Designing a minibinder against a DUF4252 protein

The target was a DUF4252 domain-containing protein from Flavobacteriales.

Target sequence: MKKILLLGVFLFTLNLSFSQTTKQNVERDFINYSKLISENKIDEALEYANPKLFEVFPKENMKNLMEAVFKMPNIEYKIFSPIIKEISEVKKLENIDYIKIKTISPIEMKFTDIDLNDKNSLQMMLNSFETKFGRENVIYNQETGFFKINANKEIIASSTDDKKNWKFITIDNPRMKTLLEKVVPSEILEQ

Starting binder: MDDFEEAVSKILAAFDGFFQFLFALYDVAYDSDGNPNPPAFNSIGKDFDKIIKKAAKEFKKSIKK

Predicted starting complex, target first:
Amino acid sequence: MKKILLLGVFLFTLNLSFSQTTKQNVERDFINYSKLISENKIDEALEYANPKLFEVFPKENMKNLMEAVFKMPNIEYKIFSPIIKEISEVKKLENIDYIKIKTISPIEMKFTDIDLNDKNSLQMMLNSFETKFGRENVIYNQETGFFKINANKEIIASSTDDKKNWKFITIDNPRMKTLLEKVVPSEILEQ
Amino acid sequence: MDDFEEAVSKILAAFDGFFQFLFALYDVAYDSDGNPNPPAFNSIGKDFDKIIKKAAKEFKKSIKK
């Protein structure tokens, strides 16, 4: 009895320590990934994407698309460090470790070619952003012309090297269901 | 938008939550049938549509190895 309780306490303590190390590795990799995106360092950021995504859409094509979007001339962006709200426990399927991350990702954007002094145009933009992100997550700054948006995101982190290094894909867009089912097991998407 | 261009758009949105924000702008610029909604279409929808179409064309070329 007493030796079994000591073993149980020891095993429980090891699991807590291992879980903390795993969450630290996921957080490290996610913060590095997010920083590379915010700094427009696309080549480096692509190394943090779930590699199964590139089986569907080649990496060079993704790079060219991202570069074109970041260079759109009529939009100014400020992408801020994400706020991690939740990191799930690990689920293992077919020798791949999975974690779900929930975040708030602050973004500011300004549109230089939409006349937002037109109240109808401003209200349409606000309604669209508020519908997509929630009313409490959208603020328009009349003095600067920036929309400030706190985007809620759900991300699946995956590791093929026993929880040491993590790769990411966002899963919170319902338009993406067919693609996401090719990249992430349905069991993981539905949790 | 043809099926290939739509697939490219969806792939981009899954990669980065930032692009979901740009797809929200697309939803303002287009109705559910894909028809333009001025005034937003005349600004950002046109530029985004051009980017997606170019990417789809380049993707088609890249798979013809």
């Amino acid at each position: 009895m007493k030796k079994i309780l000591l073993l149980g306490v020891f095993l429980f303590t090891l699991n807590l320590s291992f879980s903390q190390t795993t969450k630290q590795n996921v957080e490290r990799d996610f913060i590095n990934y997010s920083k590379l995106i915010s700094e427009n360092k696309i080549d480096e950021a692509l190394e943090y994407a779930n590699p199964k995504l590139f089986e569907v859409f080649p990496k060079e094509n993704m790079k060219n698309l991202m570069e074109a979007v970041f260079k759109m001339p009529n939009i100014e962006y400020k992408i801020f460090s994400p706020i991690i709200k939740e990191i799930s426990e690990v689920k293992k399927l077919e020798n791949i470790d999975y974690i779900k991350i929930k975040t708030i990702s602050p973004i500011e954007m300004k549109f230089t070619d939409i006349d937002l002094n037109d109240k109808n145009s401003l209200q349409m933009m606000l309604n669209s952003f508020e519908t997509k992100f929630g009313r409490e997550n959208v603020i328009y700054n009349q003095e600067t012309g920036f929309f400030k948006i706190n985007a809620n995101k759900e991300i699946i982190a995956s590791s093929t090297d026993d929880k040491k290094n993590w790769k990411f894909i966002t899963i919170d867009n319902p338009r993406m269901k067919t693609l996401l089912e090719k990249v992430v097991p349905s069991e993981i998407l539905e949790q | 938008m043809d099926d290939f261009e739509e697939a490219v758009s969806k792939i981009l949105a899954a990669f980065d939550g930032f692009f979901q924000f740009l797809f929200a702008l697309y939803d303002v610029a287009y109705d559910s049938d894909g028809n333009p909604n001025p005034p937003a279409f005349n600004s950002i929808g046109k530029d985004f549509d051009k980017i997606i179409k170019k990417a789809a064309k380049e993707f088609k070329k890249s798979i013809k190895k």

Every structure and every effect on binding described here came from computer prediction, not from measurement.

The first design combined A14F and F15A in helix 1, and it came out behind the starting binder in the prediction. The binder's A14 had hydrogen-bonded through its backbone to the target's T170, while F15 lay among the target's I37, L46, A49, M62 and M66. The variant could not be placed reliably. Alanine probably left that hydrophobic pocket unfilled, though added bulk at position 14 may also have mattered.

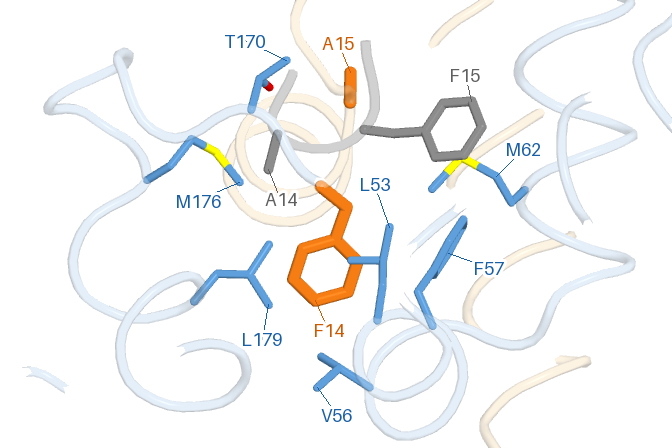
A14F and F15A laid onto the earlier pose, with old side chains gray, new ones orange, and target residues including M62, T170 and M176 blue. Throughout, dashed lines are the polar contacts of just the one model drawn; the text counts only contacts that most of the models share.

K10E, also in helix 1, was computed to be favorable. Glutamate kept lysine's contact with the target's M176 and added a salt bridge to its R175, as did the binder's E6. Replacing a positive charge with a negative one beside an arginine plausibly explained the gain. This design became the incumbent.

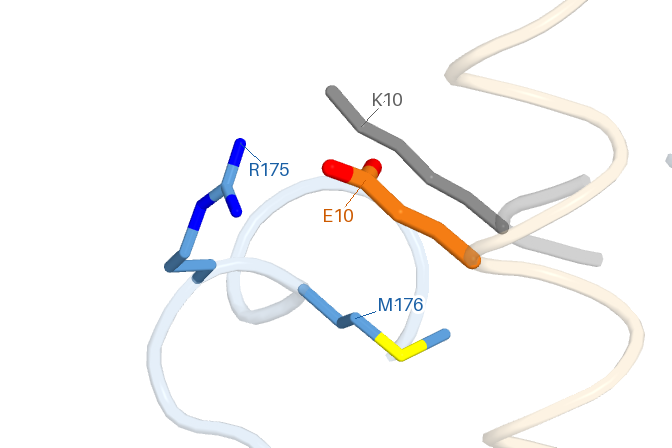
K10E beside the target's R175 and M176.

With I11L in helix 1 and I51H in helix 3, predicted affinity was lower. Leucine preserved the contacts with the target's F57 and L179 and added V56. Histidine stayed against the target's A68 and M72 but lost V69. A polar ring may have suited that nonpolar patch poorly, although neither mutation was tried alone.

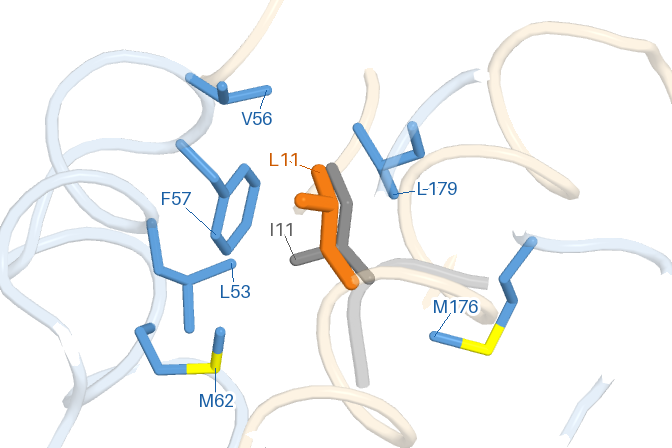
I11L with the target's V56, F57 and L179.

E10K with F15L sent computed binding sharply down, leaving no trustworthy model of the complex. The binder gave up E10's salt bridge to the target's R175 and the aromatic ring that lay against its L46, L53, M62 and M66. Because the starting binder had docked with K10, suspicion fell mainly on F15L: leucine, though hydrophobic, may have been too small or the wrong shape.

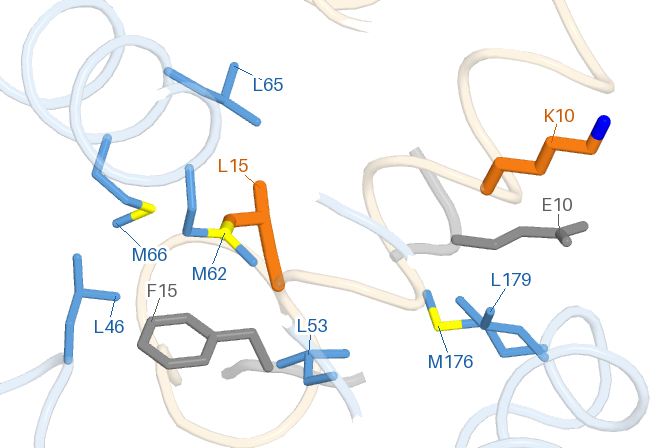
F15L and E10K with target residues including L46, M62, M66 and M176.

The next design, G17A in helix 2 with F41R in helix 3, came out behind in the prediction. Glycine had only grazed the target's K153 and T170, and alanine settled against K153. F41 had touched the target's I114, S121, M124 and M125, whereas arginine found no lasting partner. Whether the cost came from the lost ring, the new charge or the replaced glycine was unclear.

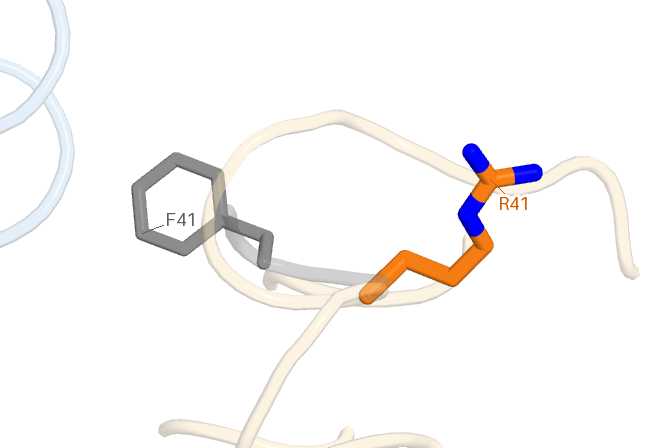
F41R, with the old binder laid onto the new pose and no target residue near enough to draw.

Predicted affinity was far lower for V8L, D16V and I51S together, and the binder had no dependable placement. V8 had been only marginally in contact, but D16, in the loop after helix 1, had formed a salt bridge with the target's K153, and I51 had covered its A68, V69 and M72. A small polar serine seemed a poor substitute on that patch, though the blame could not be divided.

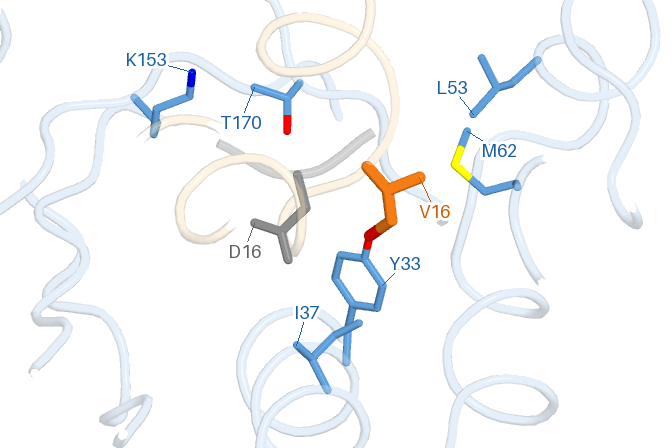
D16V with target residues including Y33, I37 and K153.

D16W, A40L and F41I were computed to be unfavorable as a set. Tryptophan traded the salt bridge with the target's K153 for contact with its I37 and I79. In helix 3, leucine touched the target's I114 as alanine had, and I41 made no consistent contact. The binder's F18 also lost the target's F70 and Y77, so the bulky tryptophan may have disturbed the packing nearby.

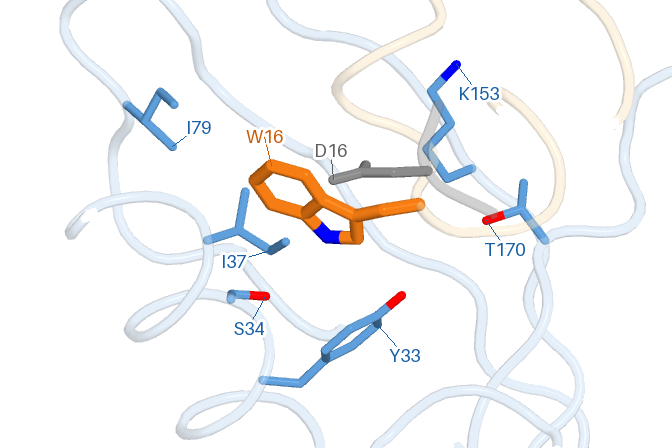
D16W with the target's I37, I79 and K153.

Computed binding went up with A14Q in helix 1 and F21A in helix 2. Position 14 still bonded through its backbone to the target's T170, and the glutamine side chain also reached T170's backbone. Alanine kept the target's M109 and F133 while giving up I107. The binder's E10 gained a hydrogen bond to the target's N173, and D16's salt bridge disappeared. Added polar bonding or relief of crowding could have helped, and both mutations entered the incumbent.

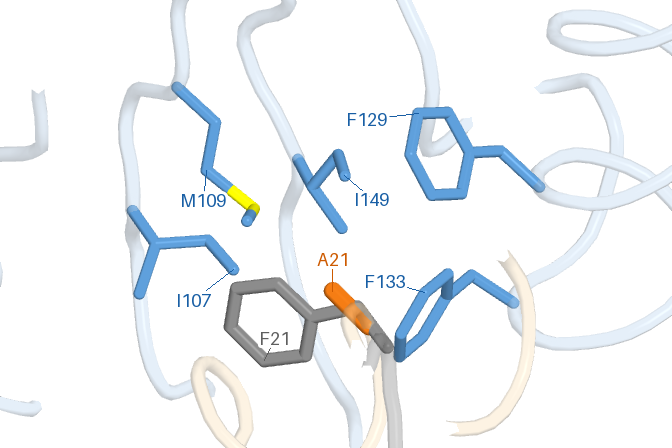
F21A with the target's I107, M109 and F133.

Q20D with A21Q, neighbors in helix 2, came out far behind in the prediction. Aspartate remained against the target's F133 and gained a salt bridge to its K153. Glutamine extended beyond alanine's contacts to the target's I107 and I149. Despite these additions, placing an amide in a hydrophobic pocket probably cost more in lost hydration than it returned.

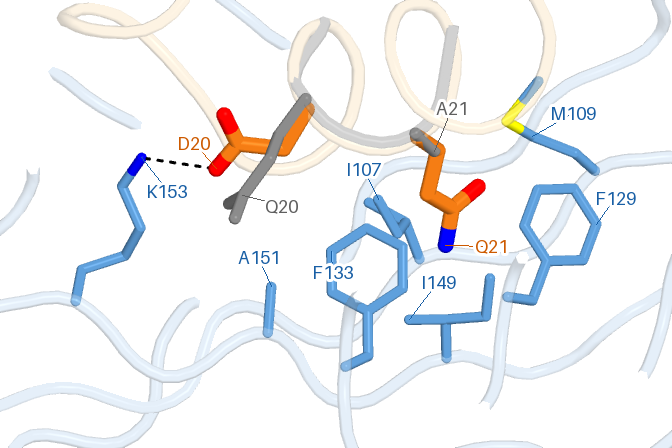
A21Q and Q20D with target residues including I107, M109, F133 and K153.

Predicted affinity was higher with D16S, L25V and D47R. Serine largely withdrew from the target's I37 and I79. Valine, in helix 2, retained the target's F111 and M125 and added F129. In helix 3, D47 had scarcely reached the target, while arginine lay against its P73 and formed a salt bridge with its D113. The binder's Q20 also gained a hydrogen bond to the target's K153. Charge pairing and a closer fit were both plausible contributors, and all three mutations were carried forward.

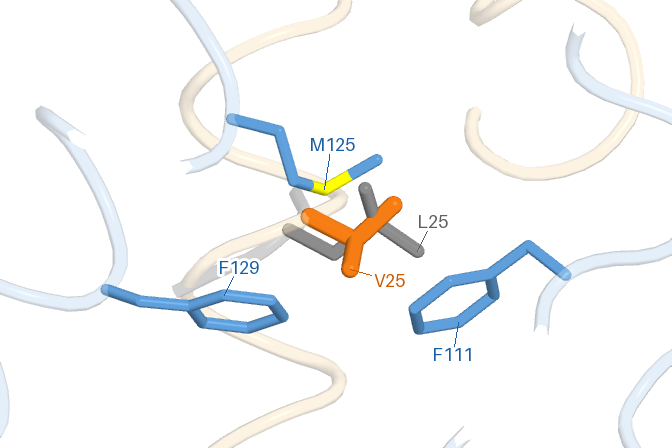
L25V with the target's F111, M125 and F129.

E6R in helix 1 with F59Y in helix 3 left computed binding essentially unchanged, so the incumbent stayed. Arginine forfeited the salt bridge with the target's R175, and tyrosine rested on the target's F57 as phenylalanine had. Unless the effects cancelled, that salt bridge mattered little and the extra hydroxyl was tolerated.

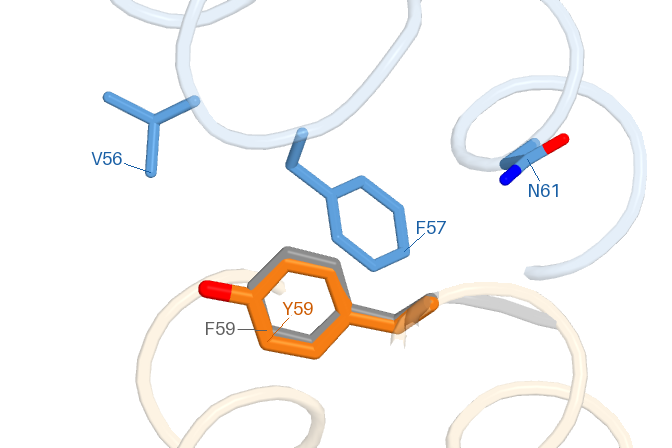
F59Y with the target's V56, F57 and N61.

The combination of Q14H, F15D and F59V was computed to be strongly unfavorable. Histidine lost the hydrogen bonds to the target's T170. Aspartate abandoned the hydrophobic pocket that F15 had filled and only brushed the target's K153 and T170. Valine still touched the target's F57 and added N61. Emptying the pocket was the likeliest cause, in keeping with the earlier replacements of F15.

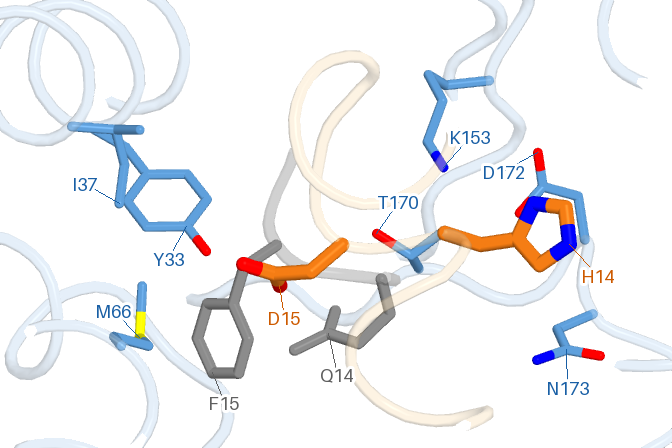
F15D and Q14H with target residues including I37, M66, K153 and T170.

Q20H with A55L brought a large drop in predicted affinity. Histidine kept glutamine's contacts with the target's K132 and F133 but not its hydrogen bond to K153. Leucine, in helix 3, met the target's L65 just as alanine had. The lost bond or crowding at position 55 may have contributed, but the contacts did not explain so large a change.

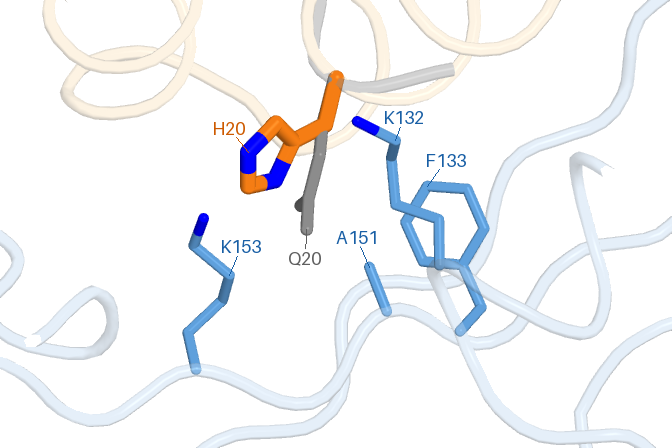
Q20H with the target's K132, F133 and K153.

L22I with F41I came out ahead in the prediction and became the incumbent. L22, in helix 2, had touched the target's M109, and isoleucine reached V69 and M72 as well. I41 again made no regular contact, giving up the target's I114, S121 and M125, so those interactions appeared dispensable. In helix 1, the binder's F4, I11 and L12 gained hydrophobic contacts. The branched side chain at position 22 may have seated the binder better, though it was not tested alone.

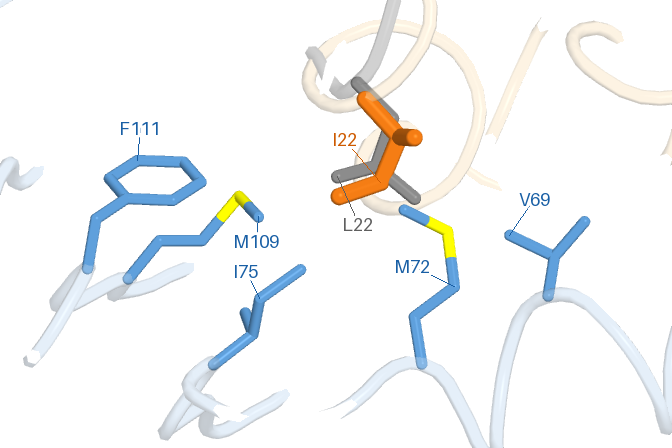
L22I with the target's V69, M72 and M109.

Computed binding went steeply down with F19H and F23T in helix 2 and E58Q in helix 3. Histidine occupied phenylalanine's place against the target's M66, V69 and F70. Threonine turned a glancing contact with the target's K132 into a hydrogen bond, and position 58 stayed peripheral. A polar ring on that greasy surface was a likely liability, and the binder's I22 and V25 also lost contacts.

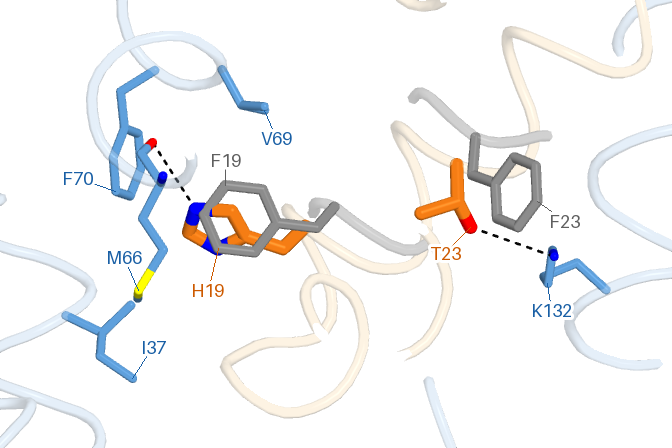
F19H and F23T with the target's M66, V69, F70 and K132.

For L12Y, D27E and F59W, predicted affinity was much lower. Tyrosine, in helix 1, kept the target's L65 but exchanged M66 for V69. Glutamate, in helix 2, preserved the salt bridge to the target's K132. Tryptophan retained the target's F57 and hydrogen-bonded to its V56 backbone, but left P58, N61 and M62. The binder's Q14 also lost a bond to the target's T170, suggesting that the larger rings displaced helix 1.

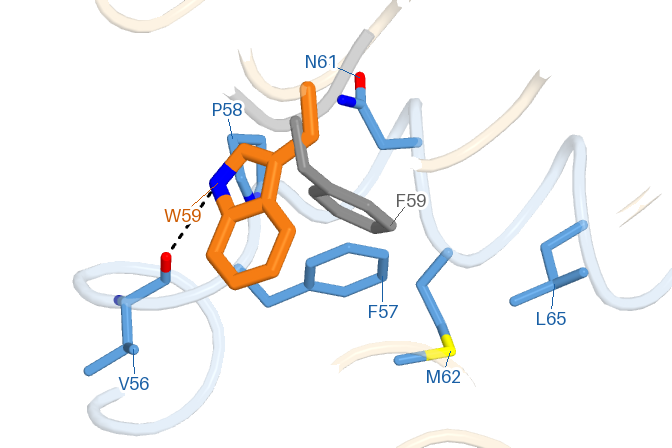
F59W with target residues including V56, F57, P58 and M62.

F19M with F59L was computed to be highly unfavorable. Methionine held the target's M66 and F70 but lost V69. Leucine touched the target's V56 and F57 and lost P58, N61 and M62. Both replacements were hydrophobic, so the flat shape of phenylalanine probably mattered at one or both positions.

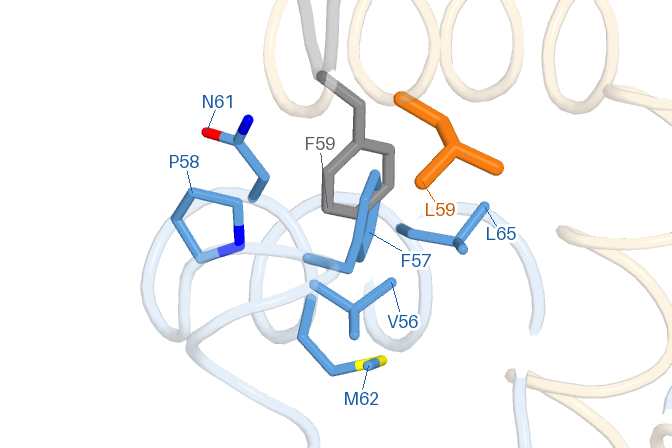
F59L with target residues including V56, F57, P58 and M62.

The best design was therefore the incumbent established by L22I and F41I, which also carried K10E, A14Q, D16S, F21A, L25V and D47R. It came out far ahead of the starting binder in the prediction, with a confidently modelled interface.

Final binder: MDDFEEAVSEILAQFSGFFQAIFAVYDVAYDSDGNPNPPAINSIGKRFDKIIKKAAKEFKKSIKK

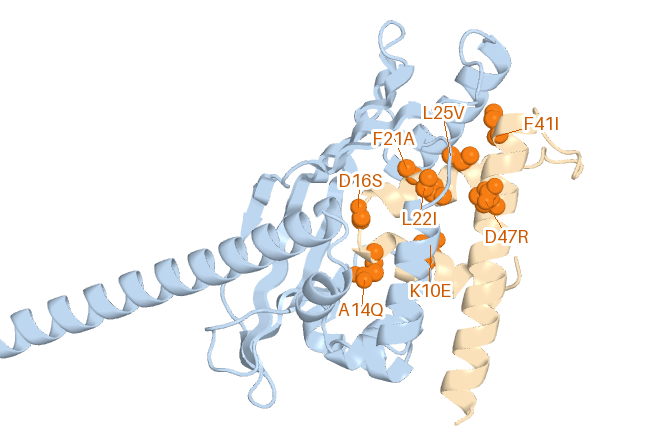
The final complex, with the target pale blue, the binder pale orange, and side chains that differ from the start as orange spheres.

Overall, the predictions favored a broad hydrophobic face built around the binder's phenylalanines. F15 filled the pocket at the target's L46, L53, M62 and M66, F18 met its F70, Y77 and I79, and F19 covered its M66, V69 and F70. F59 lay against the target's F57, where tyrosine also appeared acceptable. Around these, the preferred binder had aliphatic residues at positions 11, 12, 22, 25 and 51, and a small nonpolar one at 21.

Polar groups were favored where they had partners: the binder's E10 near the target's N173 and R175, Q14 at T170, Q20 at K153, and R47 near D113. Only K10E was tested alone, so the other preferences remained inferences. The predictions argued against replacing F15 or F19, putting polar side chains at positions 21 or 51, and introducing tryptophan at 16 or 59. A new hydrogen bond or salt bridge did not rescue designs that also put polar groups on the hydrophobic face.